# Substitutions in a minibinder against a Bradyrhizobium mobile element protein

The starting design is a 93-residue minibinder that lays its first and third helices against a largely helical site on its target, a mobile element protein from Bradyrhizobium.

Target sequence: MRPNKRNRKKVTFLTADQLEEQADAAASEAKQLPDGEAKQDALRSAAQLRVYATMKRALTPQTVKSKW

Starting design: SNEGRRIFERFLRKATDALLRQARDIEARGRRGALRRARRMWRRRMRRVRRRYLDGIEEAAERGDDELLYDLLSDAIFNVFDEFKEIIDLLLQ

Predicted starting complex, target first:
């Protein structure tokens, strides 16, 4: 469990593309593990990361508002 | 009808669906009551996230402060994701 928000800031810098790459890599590594609890934990963690990537991608500045 | 609130609520629906899918799988694998426990913890934790973020999100959207709106939404979705992971970890203890 993460102790506070300062320790979590490293993942907040990642783009949706970078998060998707990490989710794909995590899923691939998980699939190589022997059947058992560790494999299930790894698959679950990879799926969680993909959910976050999807959410990050949905977060887009509106094109009708100016951006510098 | 506030665009910032709408974006956050859409995100929260997606996170909720994902949480319930994982909680159902955990329960099916032998953790009795995982789904009921997950719903209870999720409801309580998301109530706190809403209290922390929604007023600022709505105000930023109303002002057209896109940089602040993006920052607040990014922080909120990270916190929702962190709570999601924590609930799953608790179900597996």

On binder helix 1, Phe11 rests on target Met55, while Gln22 and Arg29 form hydrogen bonds with a polar patch of target Gln40, Arg44 and Gln48. On helix 3, Ile77, Phe78 and Phe81 gather around target Tyr52.

None of these binders has been made or assayed, so all structures and outcomes are predictions. Each design is built from, and compared with, the best design so far. Residues belong to the binder unless marked as the target's.

## The nonpolar faces of helices 1 and 3

What does L73R+I77S+L92R do on helix 3?

Result: It is predicted to be harmful, and no reliable pose emerges. Originally, Leu73 and Ile77 cover target Leu59, Ile77 also meets target Tyr52 and Met55, and Leu92 lies against target Arg44. Polar replacements probably suit these packing roles poorly.

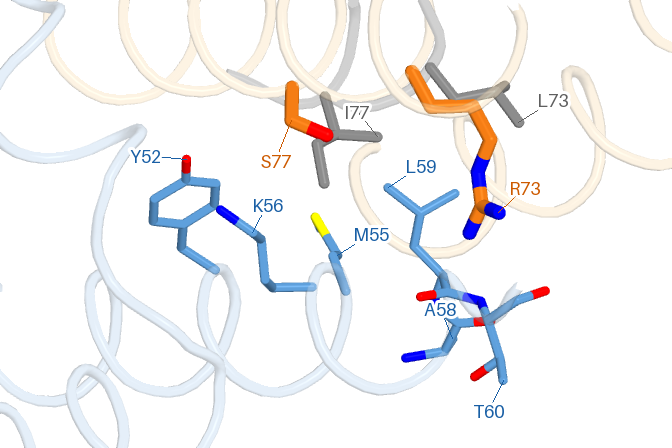
I77S+L73R overlaid on the earlier pose, with old side chains gray, new ones orange and target residues, including Tyr52, Met55 and Leu59, blue. The close-ups each come from a single predicted structure, whose polar contacts are dashed; some don't hold up in repeat predictions, and the text doesn't count them.

How does A18G fare on helix 1?

Result: It is predicted to destabilize the complex greatly. Ala18 only grazes target Val51, which hardly explains why the variant cannot be placed with confidence. Glycine's flexibility may be costly in this particular background.

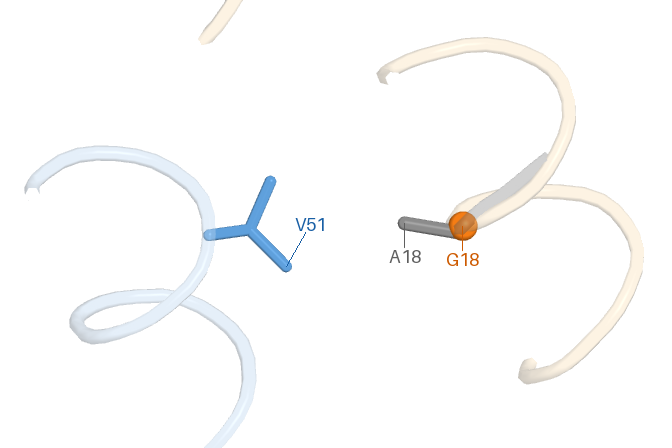
A18G beside target Val51, overlaid on the earlier pose.

What about E3K+F11Y, on the same helix?

Result: The pair is predicted to be very harmful, leaving the pose uncertain. Glu3 has no lasting target contact, whereas Phe11 sits on target Met55. Tyrosine's hydroxyl may be unwelcome there, though neither substitution is tried alone.

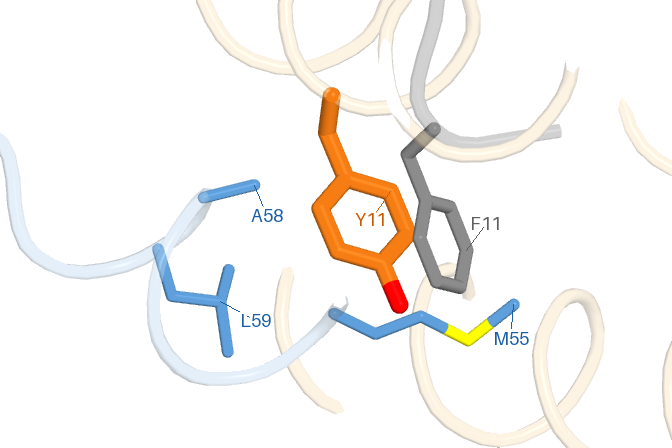
F11Y near target Met55, Ala58 and Leu59.

What follows from E3R+F81Q?

Result: Strong destabilization is predicted, with no dependable pose. Unlike Glu3, Phe81 is embedded in the interface, against target Gln48, Leu49 and Tyr52. Trading its broad ring for a polar amide is the likelier cause.

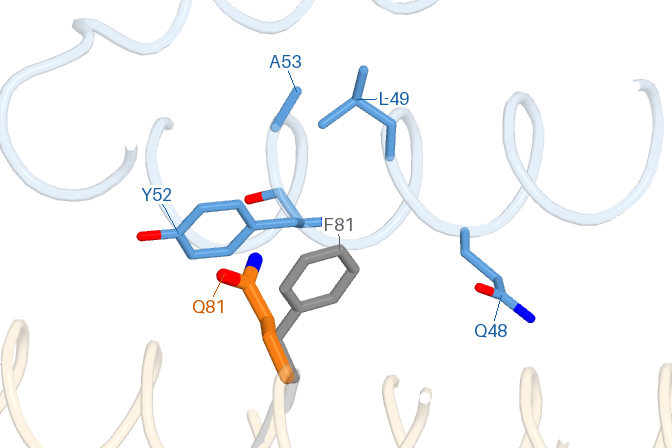
F81Q overlaid on the earlier pose near target Gln48, Leu49 and Tyr52.

How does the complex respond to A18L+D82P+F84V?

Result: This design is predicted to be very harmful, and its placement is unresolved. It removes Asp82's salt bridge to target Arg8, shrinks Phe84 against target Gln48 and enlarges Ala18 beside target Val51. Proline may also distort helix 3.

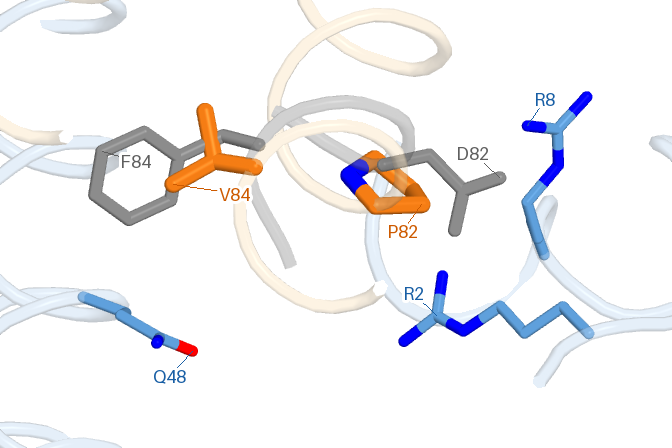
D82P+F84V overlaid on the earlier pose near target Arg8 and Gln48.

What is the effect of K85H on helix 3?

Result: It is predicted to destabilize the complex severely. Lys85 merely brushes target Gln48, and the histidine variant has no trustworthy pose, so the contacts leave this unexplained.

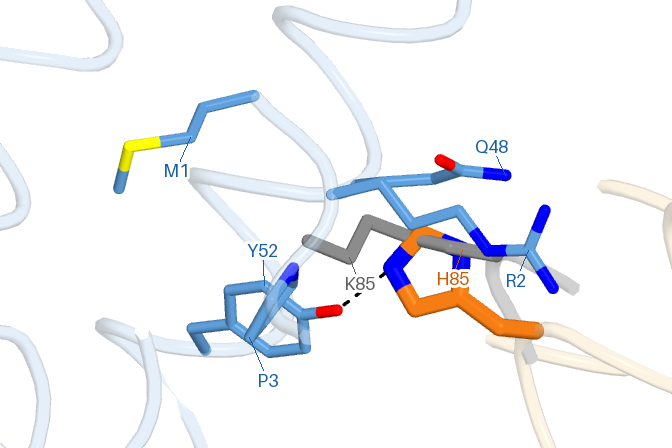
K85H with target Arg2, Gln48 and Tyr52.

## Around target Tyr52 and Met55

What happens with E59D+F78D?

Result: It is predicted to be helpful and replaces the start as the best design so far. Phe78 lay against target Arg8, Val11, Thr12 and Tyr52. In a shifted pose, Asp78 still touches target Thr12, hydrogen-bonds to target Tyr52 and forms a salt bridge with target Lys56, which also bonds to binder Ser74. Position 59, on helix 2, has no steady contact either way, so the new polar pairings probably explain the gain.

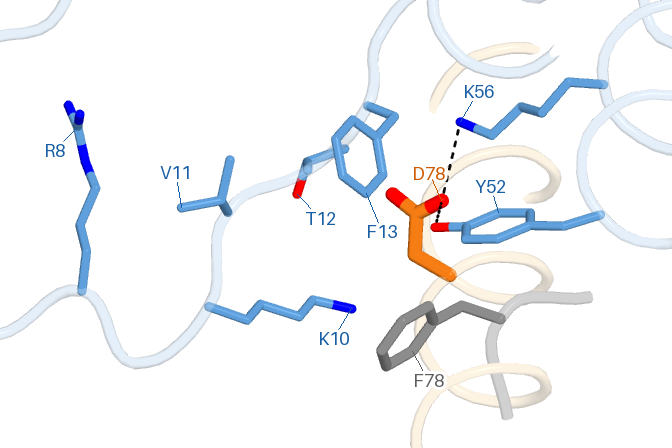
F78D among target Arg8, Thr12, Tyr52 and Lys56.

How does F11I compare?

Result: It is predicted to stabilize the complex and is carried forward. Ile11 keeps the contact with target Met55 and adds target Ala58. As the pose adjusts, Lys14, Val80 and Phe84 meet target Thr54, Met55 and Val51, respectively, while Asp25 loses its salt bridge to target Arg44. The smaller side chain may let the helices settle closer.

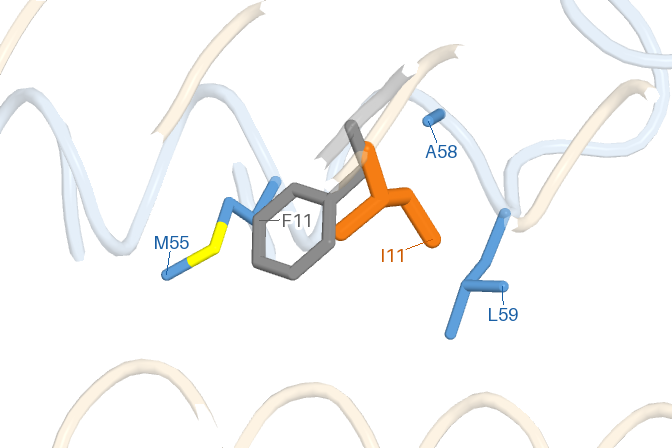
F11I near target Met55, Ala58 and Leu59.

What comes of D25P+R29E+I77L?

Result: It is predicted to be harmless but no gain, and is not kept. Positions 25 and 29 let go of target Arg44 and Gln40, while Leu77 retains isoleucine's partners. The pose shifts, taking Ile11 off the target but bringing Ile7 onto target Leu59 and Arg10 onto target Ala58, which may balance the losses.

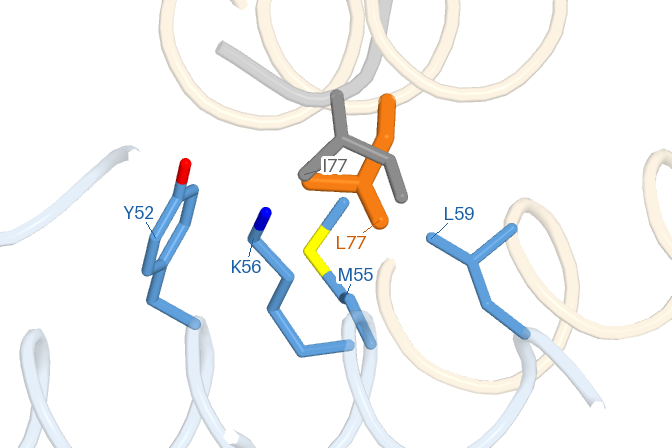
I77L among target Tyr52, Met55, Lys56 and Leu59.

## Along the target helix, from Gln40 to Leu59

What does E3F+F84G do?

Result: It is predicted to be very harmful, and no convincing pose remains. Glu3 has no regular partner, but Phe84 covers target Gln48 and Val51. Glycine removes that ring and may loosen helix 3.

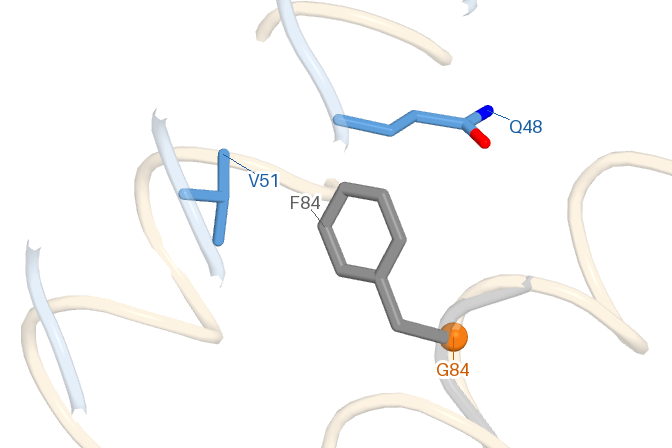
F84G overlaid on the earlier pose beside target Gln48 and Val51.

And L92Y, near the end of helix 3?

Result: A large destabilization is predicted. Tyrosine lies against target Arg44 as leucine did, but Gln22 loses both its packing on that residue and its hydrogen bond to the backbone there. The bulkier ring may disturb this neighbouring fit.

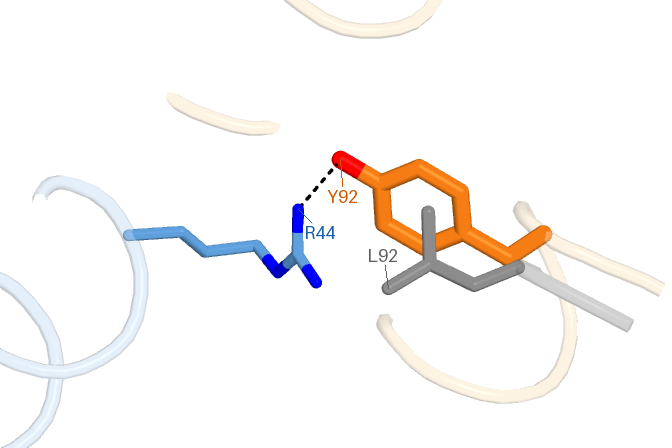
L92Y beside target Arg44.

How does I11R+F81L fare?

Result: The pair is predicted to be very harmful. The binder adopts a different pose, with Arg11 leaving target Met55 and Ala58 for target Leu59. Leu81 touches target Met55 and Lys56 but lacks the ring's contacts with target Gln48 and Tyr52. Either substitution could be responsible.

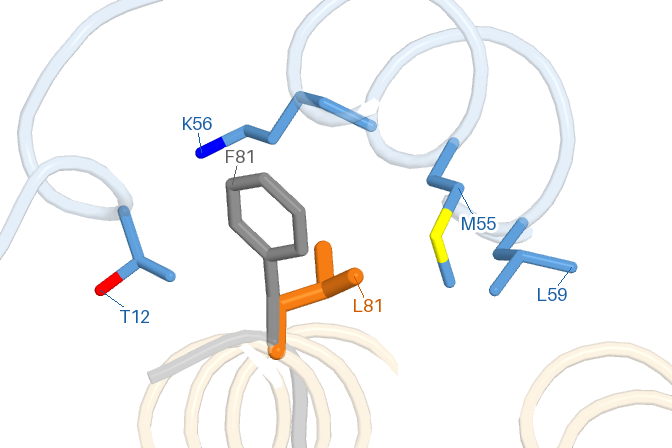
F81L near target Met55 and Lys56, with the old binder overlaid on the new pose.

What follows from Q22T+I26D+D78Q?

Result: It is predicted to destabilize the complex. Thr22 lacks glutamine's hydrogen bonds to target Arg44 and Gln48, and Asp26 gives up a light touch on that arginine. Gln78 still bonds to target Tyr52 but, being neutral, cannot form the salt bridge to target Lys56. These losses probably add up.

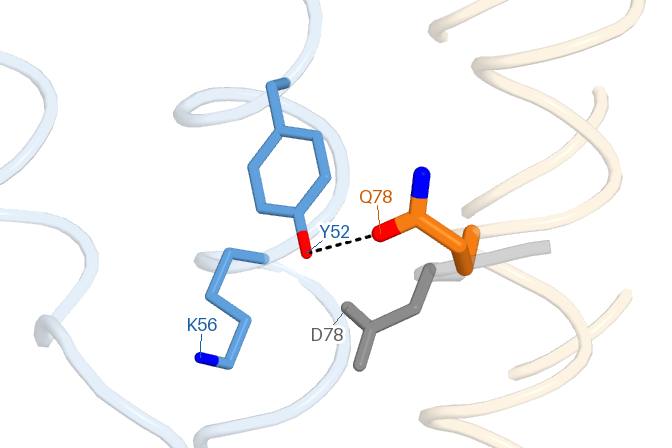
D78Q beside target Tyr52 and Lys56.

What about R10N+I11F+R29K on helix 1?

Result: This design is predicted to be very harmful. Asn10 loses arginine's faint contacts, Phe11 only skims target Met55, and Val80 comes off that methionine. Lys29 exchanges a hydrogen bond to target Gln40 for a place near target Arg44, where like charges may repel.

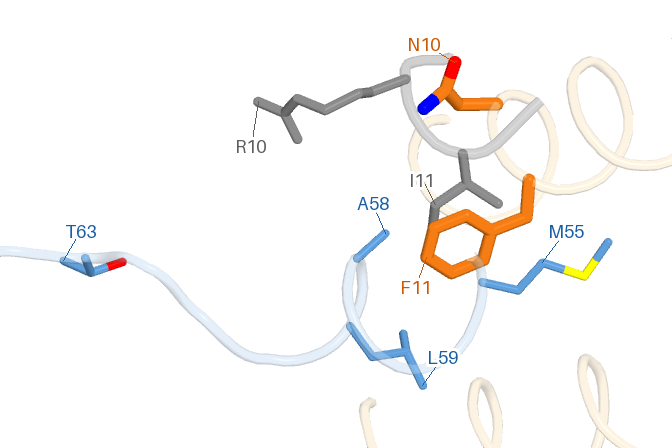
I11F+R10N near target Met55, Ala58 and Thr63.

How does A18L+L73P+I88W compare?

Result: The combination is predicted to be harmful. Trp88 packs more fully than isoleucine, against target Arg44, Ala47 and Gln48, and Leu18 moves from target Val51 to target Thr54. However, Pro73 scarcely reaches target Leu59 and may bend helix 3, while the shifted pose costs Ile11 its packing.

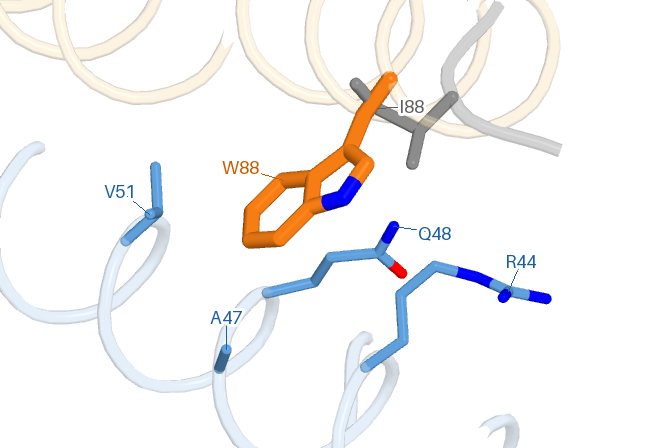
I88W near target Arg44, Ala47 and Gln48.

## The target's Met55 patch and its rim

What is the effect of F81Y?

Result: It is predicted to be harmless, with no advantage, so Phe81 stays. Both rings contact target Gln48, Tyr52 and Met55, suggesting that the aromatic surface matters and the hydroxyl adds little.

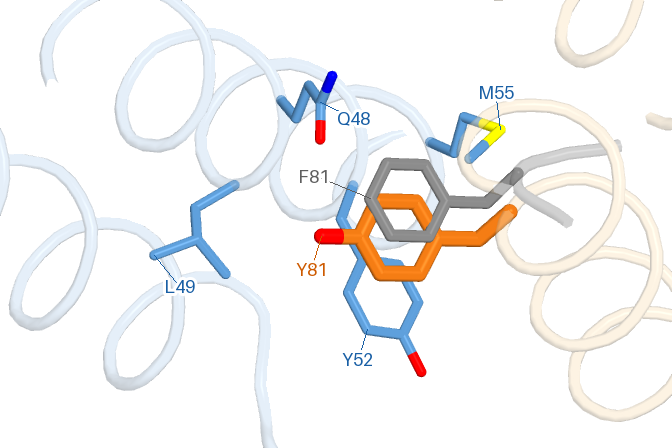
F81Y among target Gln48, Tyr52 and Met55.

What happens with R10I+L35K?

Result: Predicted stability is about unchanged, and neither substitution is kept. Ile10 loses only glancing contacts with target Ala58 and Thr63. Position 35, on helix 2, has no steady target partner before or after.

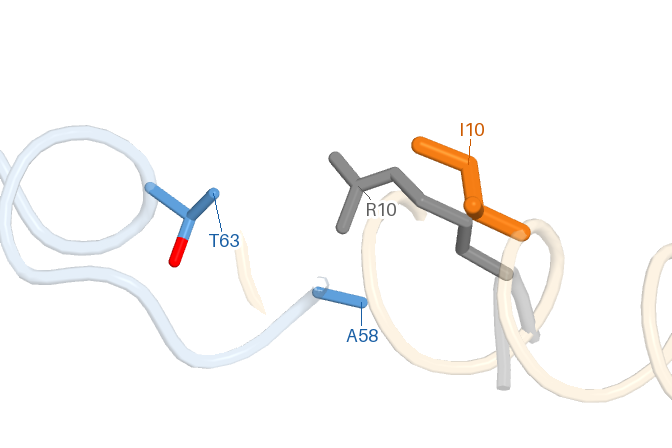
R10I near target Ala58 and Thr63.

What comes of K14A+A18G+I77L?

Result: It is predicted to stabilize the complex and becomes the best design so far. Ala14 keeps target Thr54 and, along with Ala15, gains target Met55. Gly18 eases off target Val51, and Leu77 keeps isoleucine's partners. Gln22 regains packing on target Gln48, although Ile11 leaves target Ala58, and Ser74 and Asp78 lose their bonds to target Lys56. Smaller side chains may let helix 1 nestle closer, but no substitution can be credited individually. A18G alone is predicted to be very harmful in the starting design, so context appears to matter.

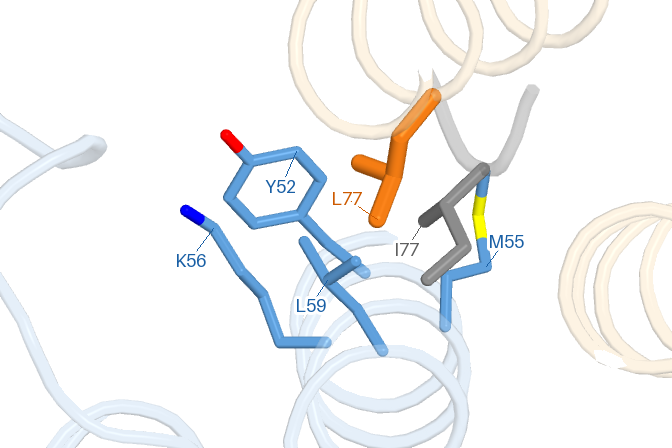
I77L with target Tyr52, Met55, Lys56 and Leu59.

How does I11L fare?

Result: The swap is predicted to be harmless without helping, so Ile11 stays. Either side chain rests on target Met55, consistent with their similar size and nonpolar character.

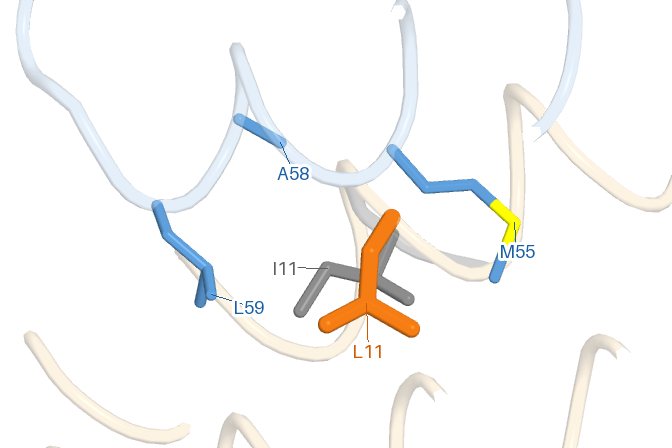
I11L near target Met55, Ala58 and Leu59.

## The whole interface

The best design overall carries F11I+K14A+A18G+E59D+I77L+F78D. It is predicted to form a far more stable complex than the start, with a confidently modelled interface.

Final design: SNEGRRIFERILRAATDGLLRQARDIEARGRRGALRRARRMWRRRMRRVRRRYLDGIEDAAERGDDELLYDLLSDALDNVFDEFKEIIDLLLQ

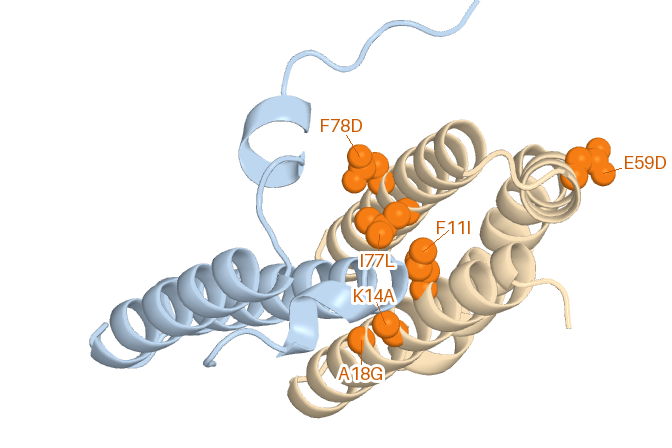
The final complex, with the target pale blue, the binder pale orange and side chains that differ from the start as orange spheres.

What does this target want from a binder?

The predictions favor nonpolar cover over target Tyr52, Met55 and Leu59: isoleucine or leucine at binder positions 11 and 77 and an aromatic ring at 81, supported by Ile7, Tyr70, Leu73 and Val80. Small residues at 14 and 18 are favored together in the final setting, alongside Leu77.

Around this patch, they favor Asp78 bonding to target Tyr52, Gln22 bonding to target Gln48 and the backbone of target Arg44, Phe84 against target Gln48, and Leu92 against target Arg44. Arg29 bonds to target Gln40 but appears dispensable in at least one combination.

They disfavor aromatic or charged residues at 11 and tyrosine at 92. Designs that remove the rings at 81 or 84, or put polar residues at 73 and 77, also fare poorly, though that evidence comes from combined substitutions. Even a light contact deserves caution, as the large predicted cost of K85H in the starting design shows.